A binder to this site on a universal stress family protein from Slackia must suit a chemically mixed surface, where aromatic and aliphatic side chains lie among charged groups and exposed backbone. Burying the nonpolar parts is generally favorable, whereas covering a polar group carries a cost unless it receives a partner. All structures and outcomes here are computed, and no affinity measurement supports them.

Target sequence: MMPWQMPRIRKKEVIMEYKSILVPFDGSDSSRNALATAHGWAASTPDAKVTVLYVAAVPDFDSTPFILAEEMSGMGRASEARFDAMRASYLAFQRAKLESMVSKQFGSADGFDLVVEQGKPSKVIAGYARAHDVDVIVMGSRGLDAVRGTLGSVSYAVLRNVECPVLIER

Starting binder, a 76-residue minibinder: MSNKKFSDWELQQLSGQFTFFISKAKKLNKEGEKEELAEYVAAINKLYAKMKKYDLVYIQDPETGDFKIIPKKDLN

The binder approaches mainly through helices 1 and 2. Each candidate is built on and compared with the working design, meaning the best so far, which is initially the starting binder.

The first candidate combines E35W and K46Y in helix 2. E35 grazes target R82, and K46 hydrogen-bonds to the backbone of target D62. Predicted affinity is essentially unchanged, and neither substitution is kept. W35 lies against target M75 and Y46 against target F66, so new nonpolar contacts may simply offset the lost polar ones.

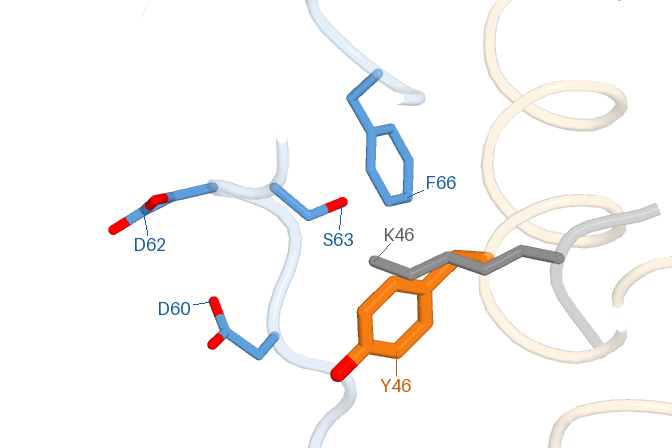
K46Y beside target D60, D62, S63 and F66, with the old side chain gray, the new one orange and target residues blue. Throughout, dashed lines are the polar contacts of just the one model drawn; a bond that most other predictions lack is treated as absent in the text.

F21Y adds a hydroxyl to a helix 1 ring that rests on target loop residues P59 and F61. The substitution is predicted to weaken binding greatly and is discarded. No reliable bound model emerges. The hydroxyl may lack room or a partner, though no contacts are available to confirm this.

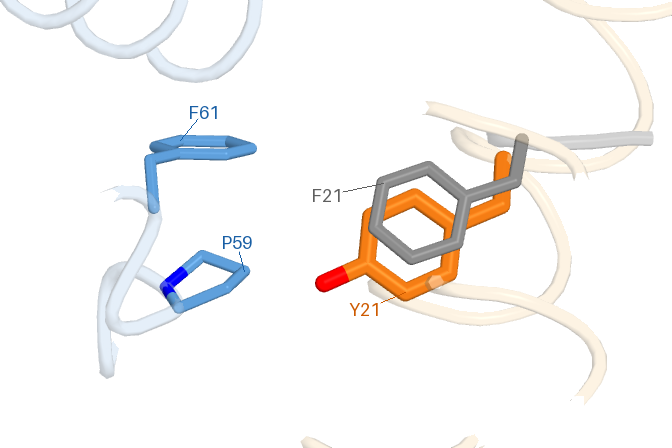
F21Y with target P59 and F61.

W9Y and F20W exchange two aromatics in helix 1. W9 covers target V55, A57 and P121, while F20 meets S89, Y90 and F93 on a target helix. The predicted effect is negative, and the pair is dropped. The binder shifts, leaving Y9 with only target P121, while W20 keeps its partners and adds target F61. Binder F21 trades target F61 for F66, and binder E39 and Y40 leave target M86. Either the smaller ring or the larger one could be responsible.

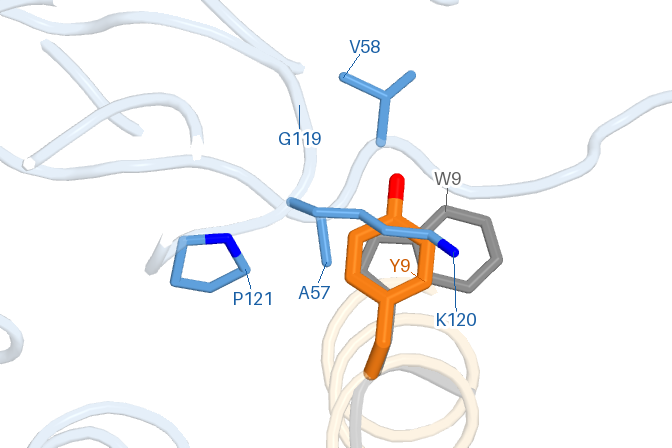
W9Y near target A57, K120 and P121, with the old binder laid onto the new pose.

S7T, in a binder loop, is paired with I22V in helix 1. Neither original residue has a persistent target contact. Predicted binding stays level, and the working design stands. T7 brushes target S153 and V22 remains out of contact. Although the pose moves and some neighboring contacts are exchanged, these conservative substitutions appear to matter little.

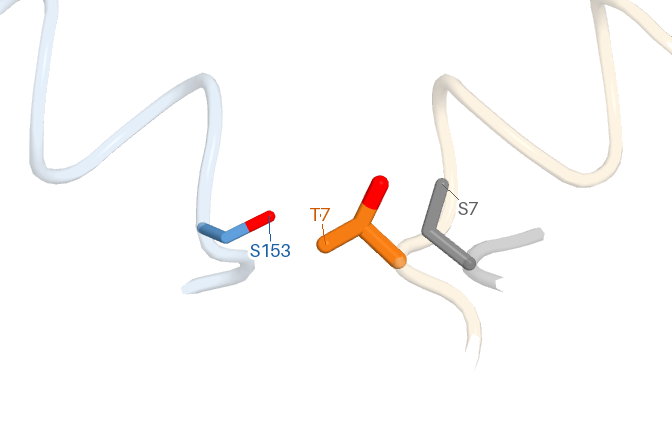
S7T with target S153.

W9T replaces the indole lying across target V55, A57 and P121 with a short, branched side chain. Predicted affinity decreases sharply, so W9 stays. The complex cannot be modelled with confidence. Threonine probably cannot span the same surface, and it also favors helices less.

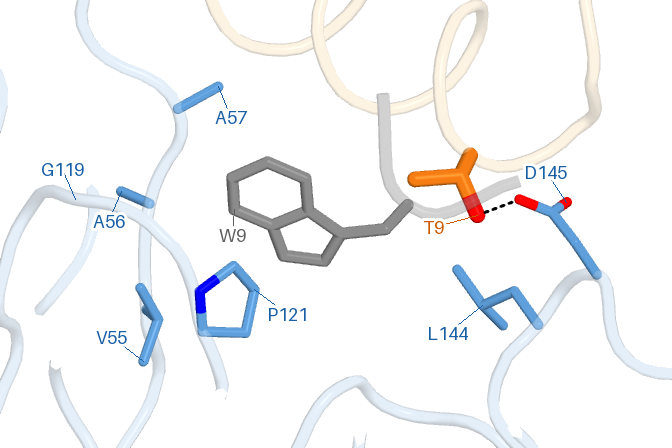
W9T with target V55, A57 and P121.

E39K reverses a charge in helix 2, where the glutamate lies against target R82 and M86. This is predicted to diminish binding and is not adopted. There is no dependable pose to inspect, but placing a cation beside the target arginine is a plausible cause.

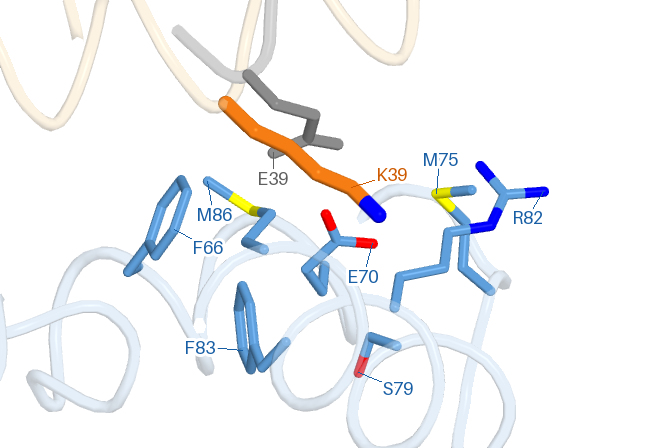
E39K with target R82, F83 and M86.

Q12Y alters a helix 1 glutamine that hydrogen-bonds to the backbone of target D26. The predicted effect is negative, and Q12 is retained. The binder's placement becomes uncertain, perhaps because a rigid ring fits poorly where a flexible amide sat.

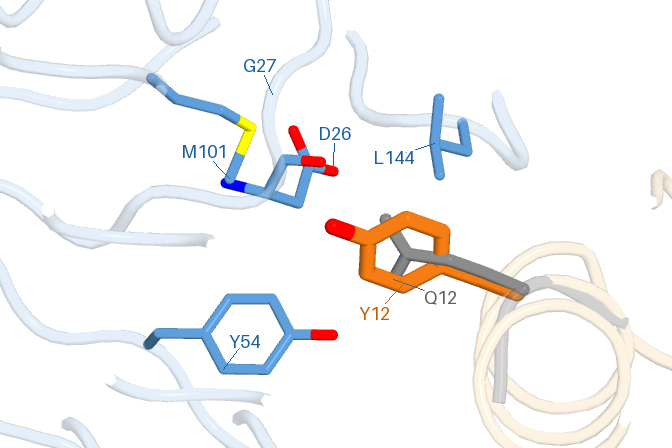
Q12Y near target D26, Y54 and L144, with the variant laid onto the earlier design's pose.

Q17H changes a helix 1 residue that hydrogen-bonds to the backbone of target A57 and contacts target P59 and Y90. It is predicted to strengthen binding, and this candidate becomes the working design. H17 preserves all of those interactions, and binder E39 gains contact with target F83. The imidazole may supply the same hydrogen bond from a flatter, less flexible group that suits the neighboring proline and tyrosine rings.

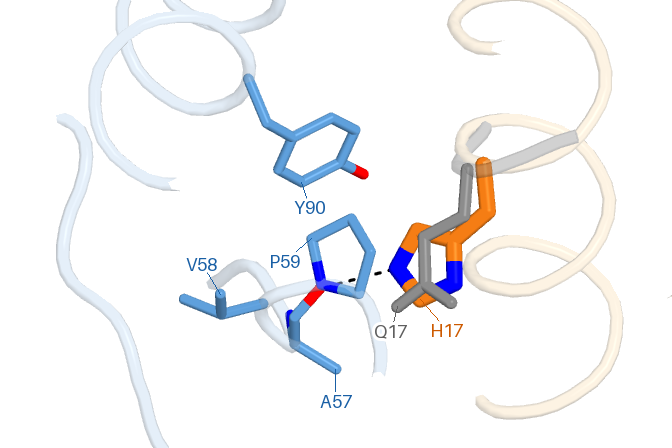
Q17H with target A57, P59 and Y90.

F20Y and F21M alter adjacent phenylalanines, the first against target S89, Y90 and F93, the second against target P59 and F61. Predicted affinity decreases steeply, and both are rejected. No trustworthy pose results, so an unpartnered hydroxyl at 20 cannot be distinguished from a poorly fitting methionine at 21 as the cause.

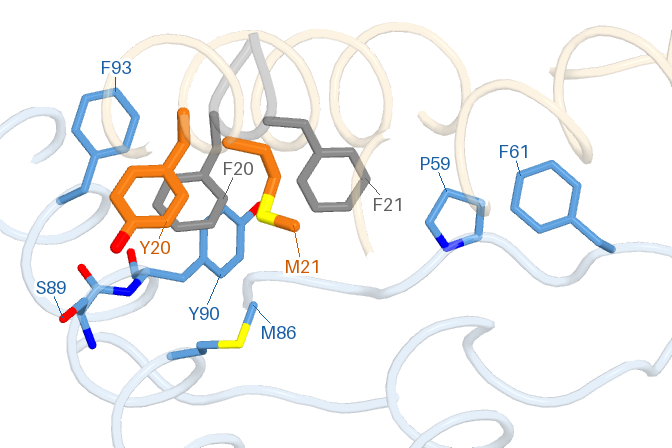
F20Y and F21M with target P59, F61, S89, Y90 and F93.

A43E lengthens a helix 2 residue that only skims target F61. The substitution is predicted to weaken binding, and alanine remains. E43 now presses against that ring, probably losing water around its carboxylate without gaining a compensating partner. More contact need not be favorable contact.

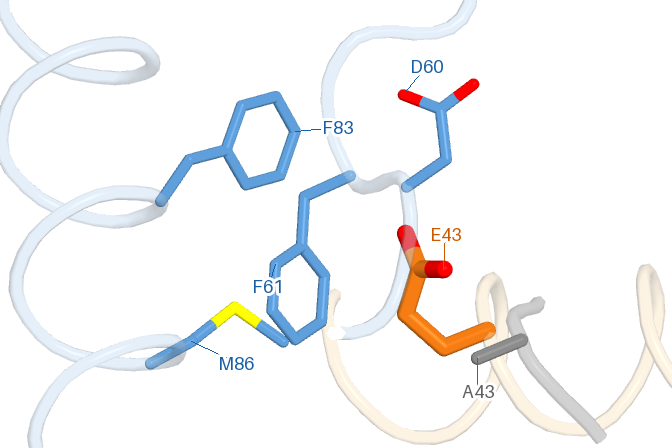
A43E with target D60, F61, F83 and M86.

Q13V is combined with K24L in helix 1. Q13 hydrogen-bonds to target Y54 and the A57 backbone and lies against target A56 and A57, whereas K24 hardly reaches target S89. The predicted effect is strongly negative, and the pair is set aside. No convincing complex is obtained. Valine cannot make the glutamine's side-chain hydrogen bonds, which is the likelier explanation, although K24L may contribute.

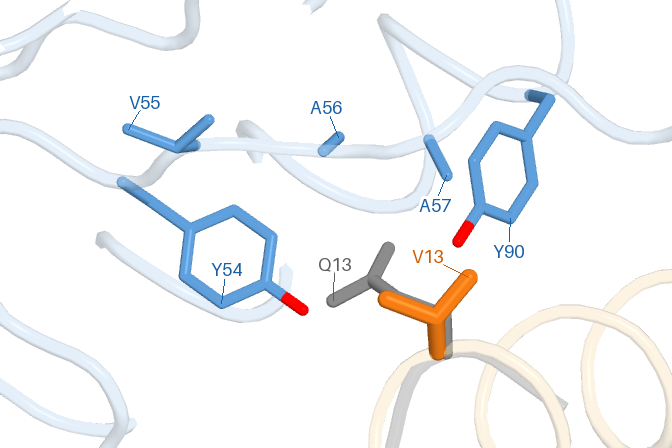
Q13V near target Y54, A56 and A57, with the variant laid onto the earlier design's pose.

Q12T and Q13S shorten the two glutamines that bond to the target's D26 backbone and to its Y54 and A57, respectively. Together they are predicted to diminish binding greatly, and neither is kept. T12 only grazes target D26, Y54 and L144, and S13 does the same with target A57 and Y90. The binder shifts, losing the salt bridge from its E35 to target R82 and the contact of its E39 with target F83. Polarity without sufficient reach appears inadequate here.

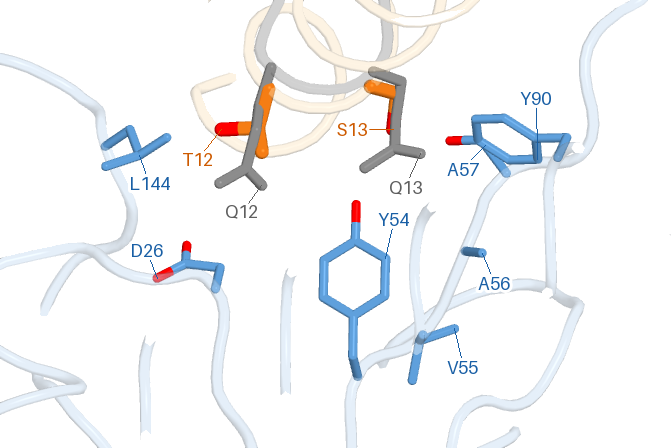
Q12T and Q13S with target D26, Y54, A57, Y90 and L144.

G16D in helix 1 accompanies E39F in helix 2. G16 has marginal contact with target Y90, F93 and Q94, while E39 lies against target R82, F83 and M86. The pair is predicted to boost binding, and both join H17 in the working design. D16 hydrogen-bonds to target Y54 and Q94 and forms a salt bridge with target K97. F39 keeps the glutamate's partners and adds target M75, although binder Q12 loses its bond to target D26. Filling a polar gap and covering a largely nonpolar patch could each help, and their shares cannot be separated.

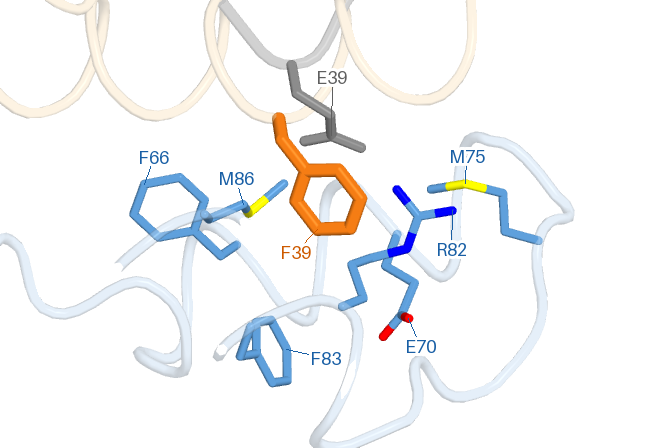
E39F with target M75, R82, F83 and M86.

E36V removes a helix 2 charge that sits at the fringe of target R82 and M86. The predicted effect is neutral, and E36 stays. V36 merely brushes target M86, suggesting that the position is too peripheral for this exchange to matter.

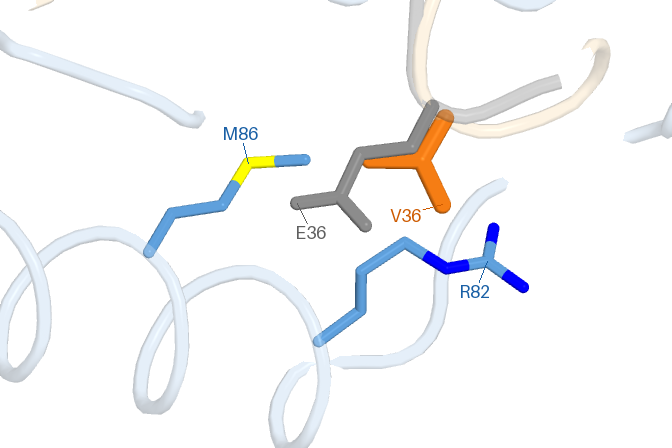
E36V with target R82 and M86.

Q13M replaces the amide bonded to target Y54 and A57, while A42L enlarges a helix 2 residue with no lasting target contact. Predicted affinity decreases, leaving the working design as it is. M13 retains only packing against target A57, and L42 reaches target A69. Binder W9 also loses its hydrogen bond to the target V55 backbone and its contact with target K120. Methionine has the length of glutamine without its hydrogen bonding, which may explain the loss, though A42L is not tested separately.

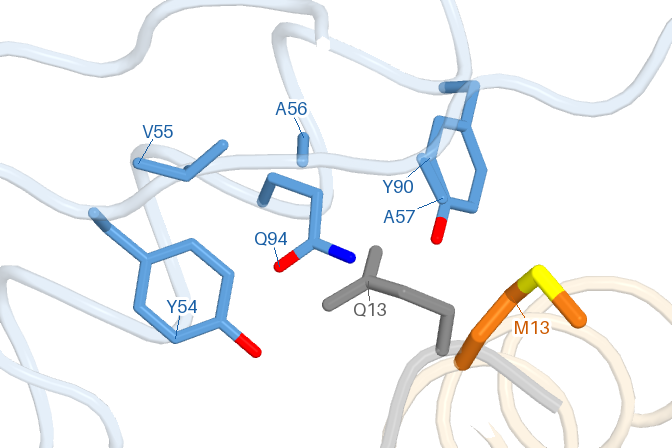
Q13M with target Y54, A56 and A57.

D16N and F39V modify the aspartate engaging target Y54, Q94 and K97 and the ring covering target M75, R82, F83 and M86. Predicted binding is about the same, so D16 and F39 remain. N16 hydrogen-bonds to target Y54 and K97, and V39 contacts target F66, E70 and M86. Binder D8 and Q12 meet target L144, and Q12 regains its bond to target D26. Neither the salt bridge nor the ring seems indispensable, although the added contacts may mask a cost.

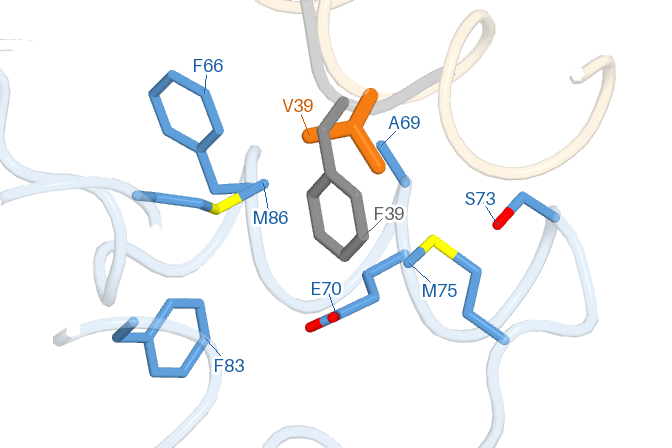
F39V with target F66, E70, M75, F83 and M86.

F20L and F21H replace the rings facing target S89, Y90 and F93 and target P59 and F61, respectively. The combination is predicted to weaken binding severely and is discarded. L20 keeps the same partners, but H21 leaves the loop and only skims target M86. The binder shifts and forms some new contacts, but its D16 and H17 lose their hydrogen bonds to target Y54 and A57. Altered packing at either position may pull helix 1 away from these polar partners.

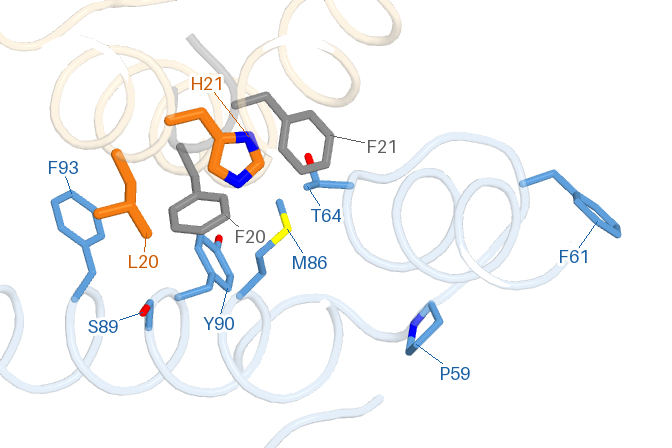
F20L and F21H with target P59, F61, M86, S89, Y90 and F93.

F21D puts a small anion in place of the ring on target P59 and F61. Predicted affinity shows no clear change, and F21 is retained. D21 scarcely touches target F61. Binder W9 gains packing with target V55 and A56 but loses K120, binder D16 adds packing with target K97, and H17 loses its backbone hydrogen bond. These contacts do not readily explain why aspartate is tolerated when tyrosine, on an earlier working design, is not. A ring is apparently not required, so excess size may be tyrosine's problem.

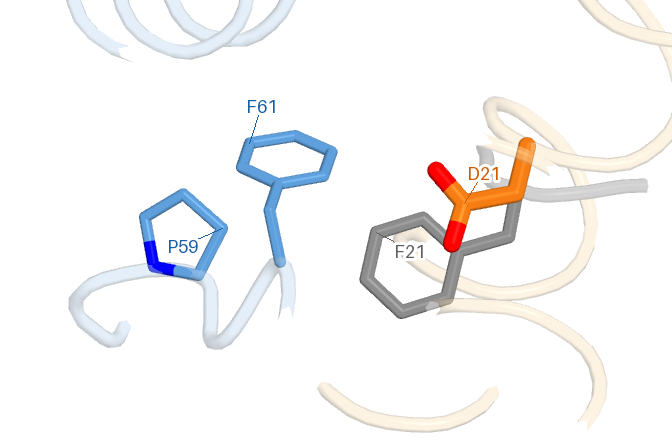
F21D with target P59 and F61.

The best design overall carries G16D, Q17H and E39F. It has a confidently modelled interface and is predicted to bind much more strongly than the starting binder.

Final sequence: MSNKKFSDWELQQLSDHFTFFISKAKKLNKEGEKEELAFYVAAINKLYAKMKKYDLVYIQDPETGDFKIIPKKDLN

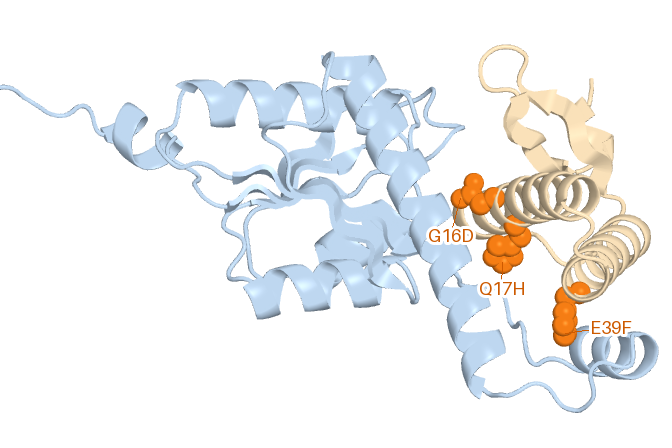
The final complex, with the target pale blue, the binder pale orange and side chains that differ from the start shown as orange spheres.

The predictions favor a binder whose helix 1 combines broad packing with well-placed hydrogen bonds. Position 9 suits a large aromatic, tryptophan, over target A57 and P121. Position 13 suits glutamine, which reaches both target Y54 and the A57 backbone, and position 17 suits histidine between target P59 and Y90. Aspartate or asparagine at 16 engages the target's polar cluster of Y54, Q94 and K97. Phenylalanine is the best-supported choice at 20, against target Y90 and F93, although every replacement comes with a second substitution. Phenylalanine also serves at 21, where aspartate is tolerated. In helix 2, the models favor a nonpolar residue at 39 near target M86, with phenylalanine and valine each assessed alongside a substitution at 16. They disfavor a small side chain at 9, short or nonpolar ones at 13, tyrosine at 12 or 21, lysine at 39 and glutamate at 43.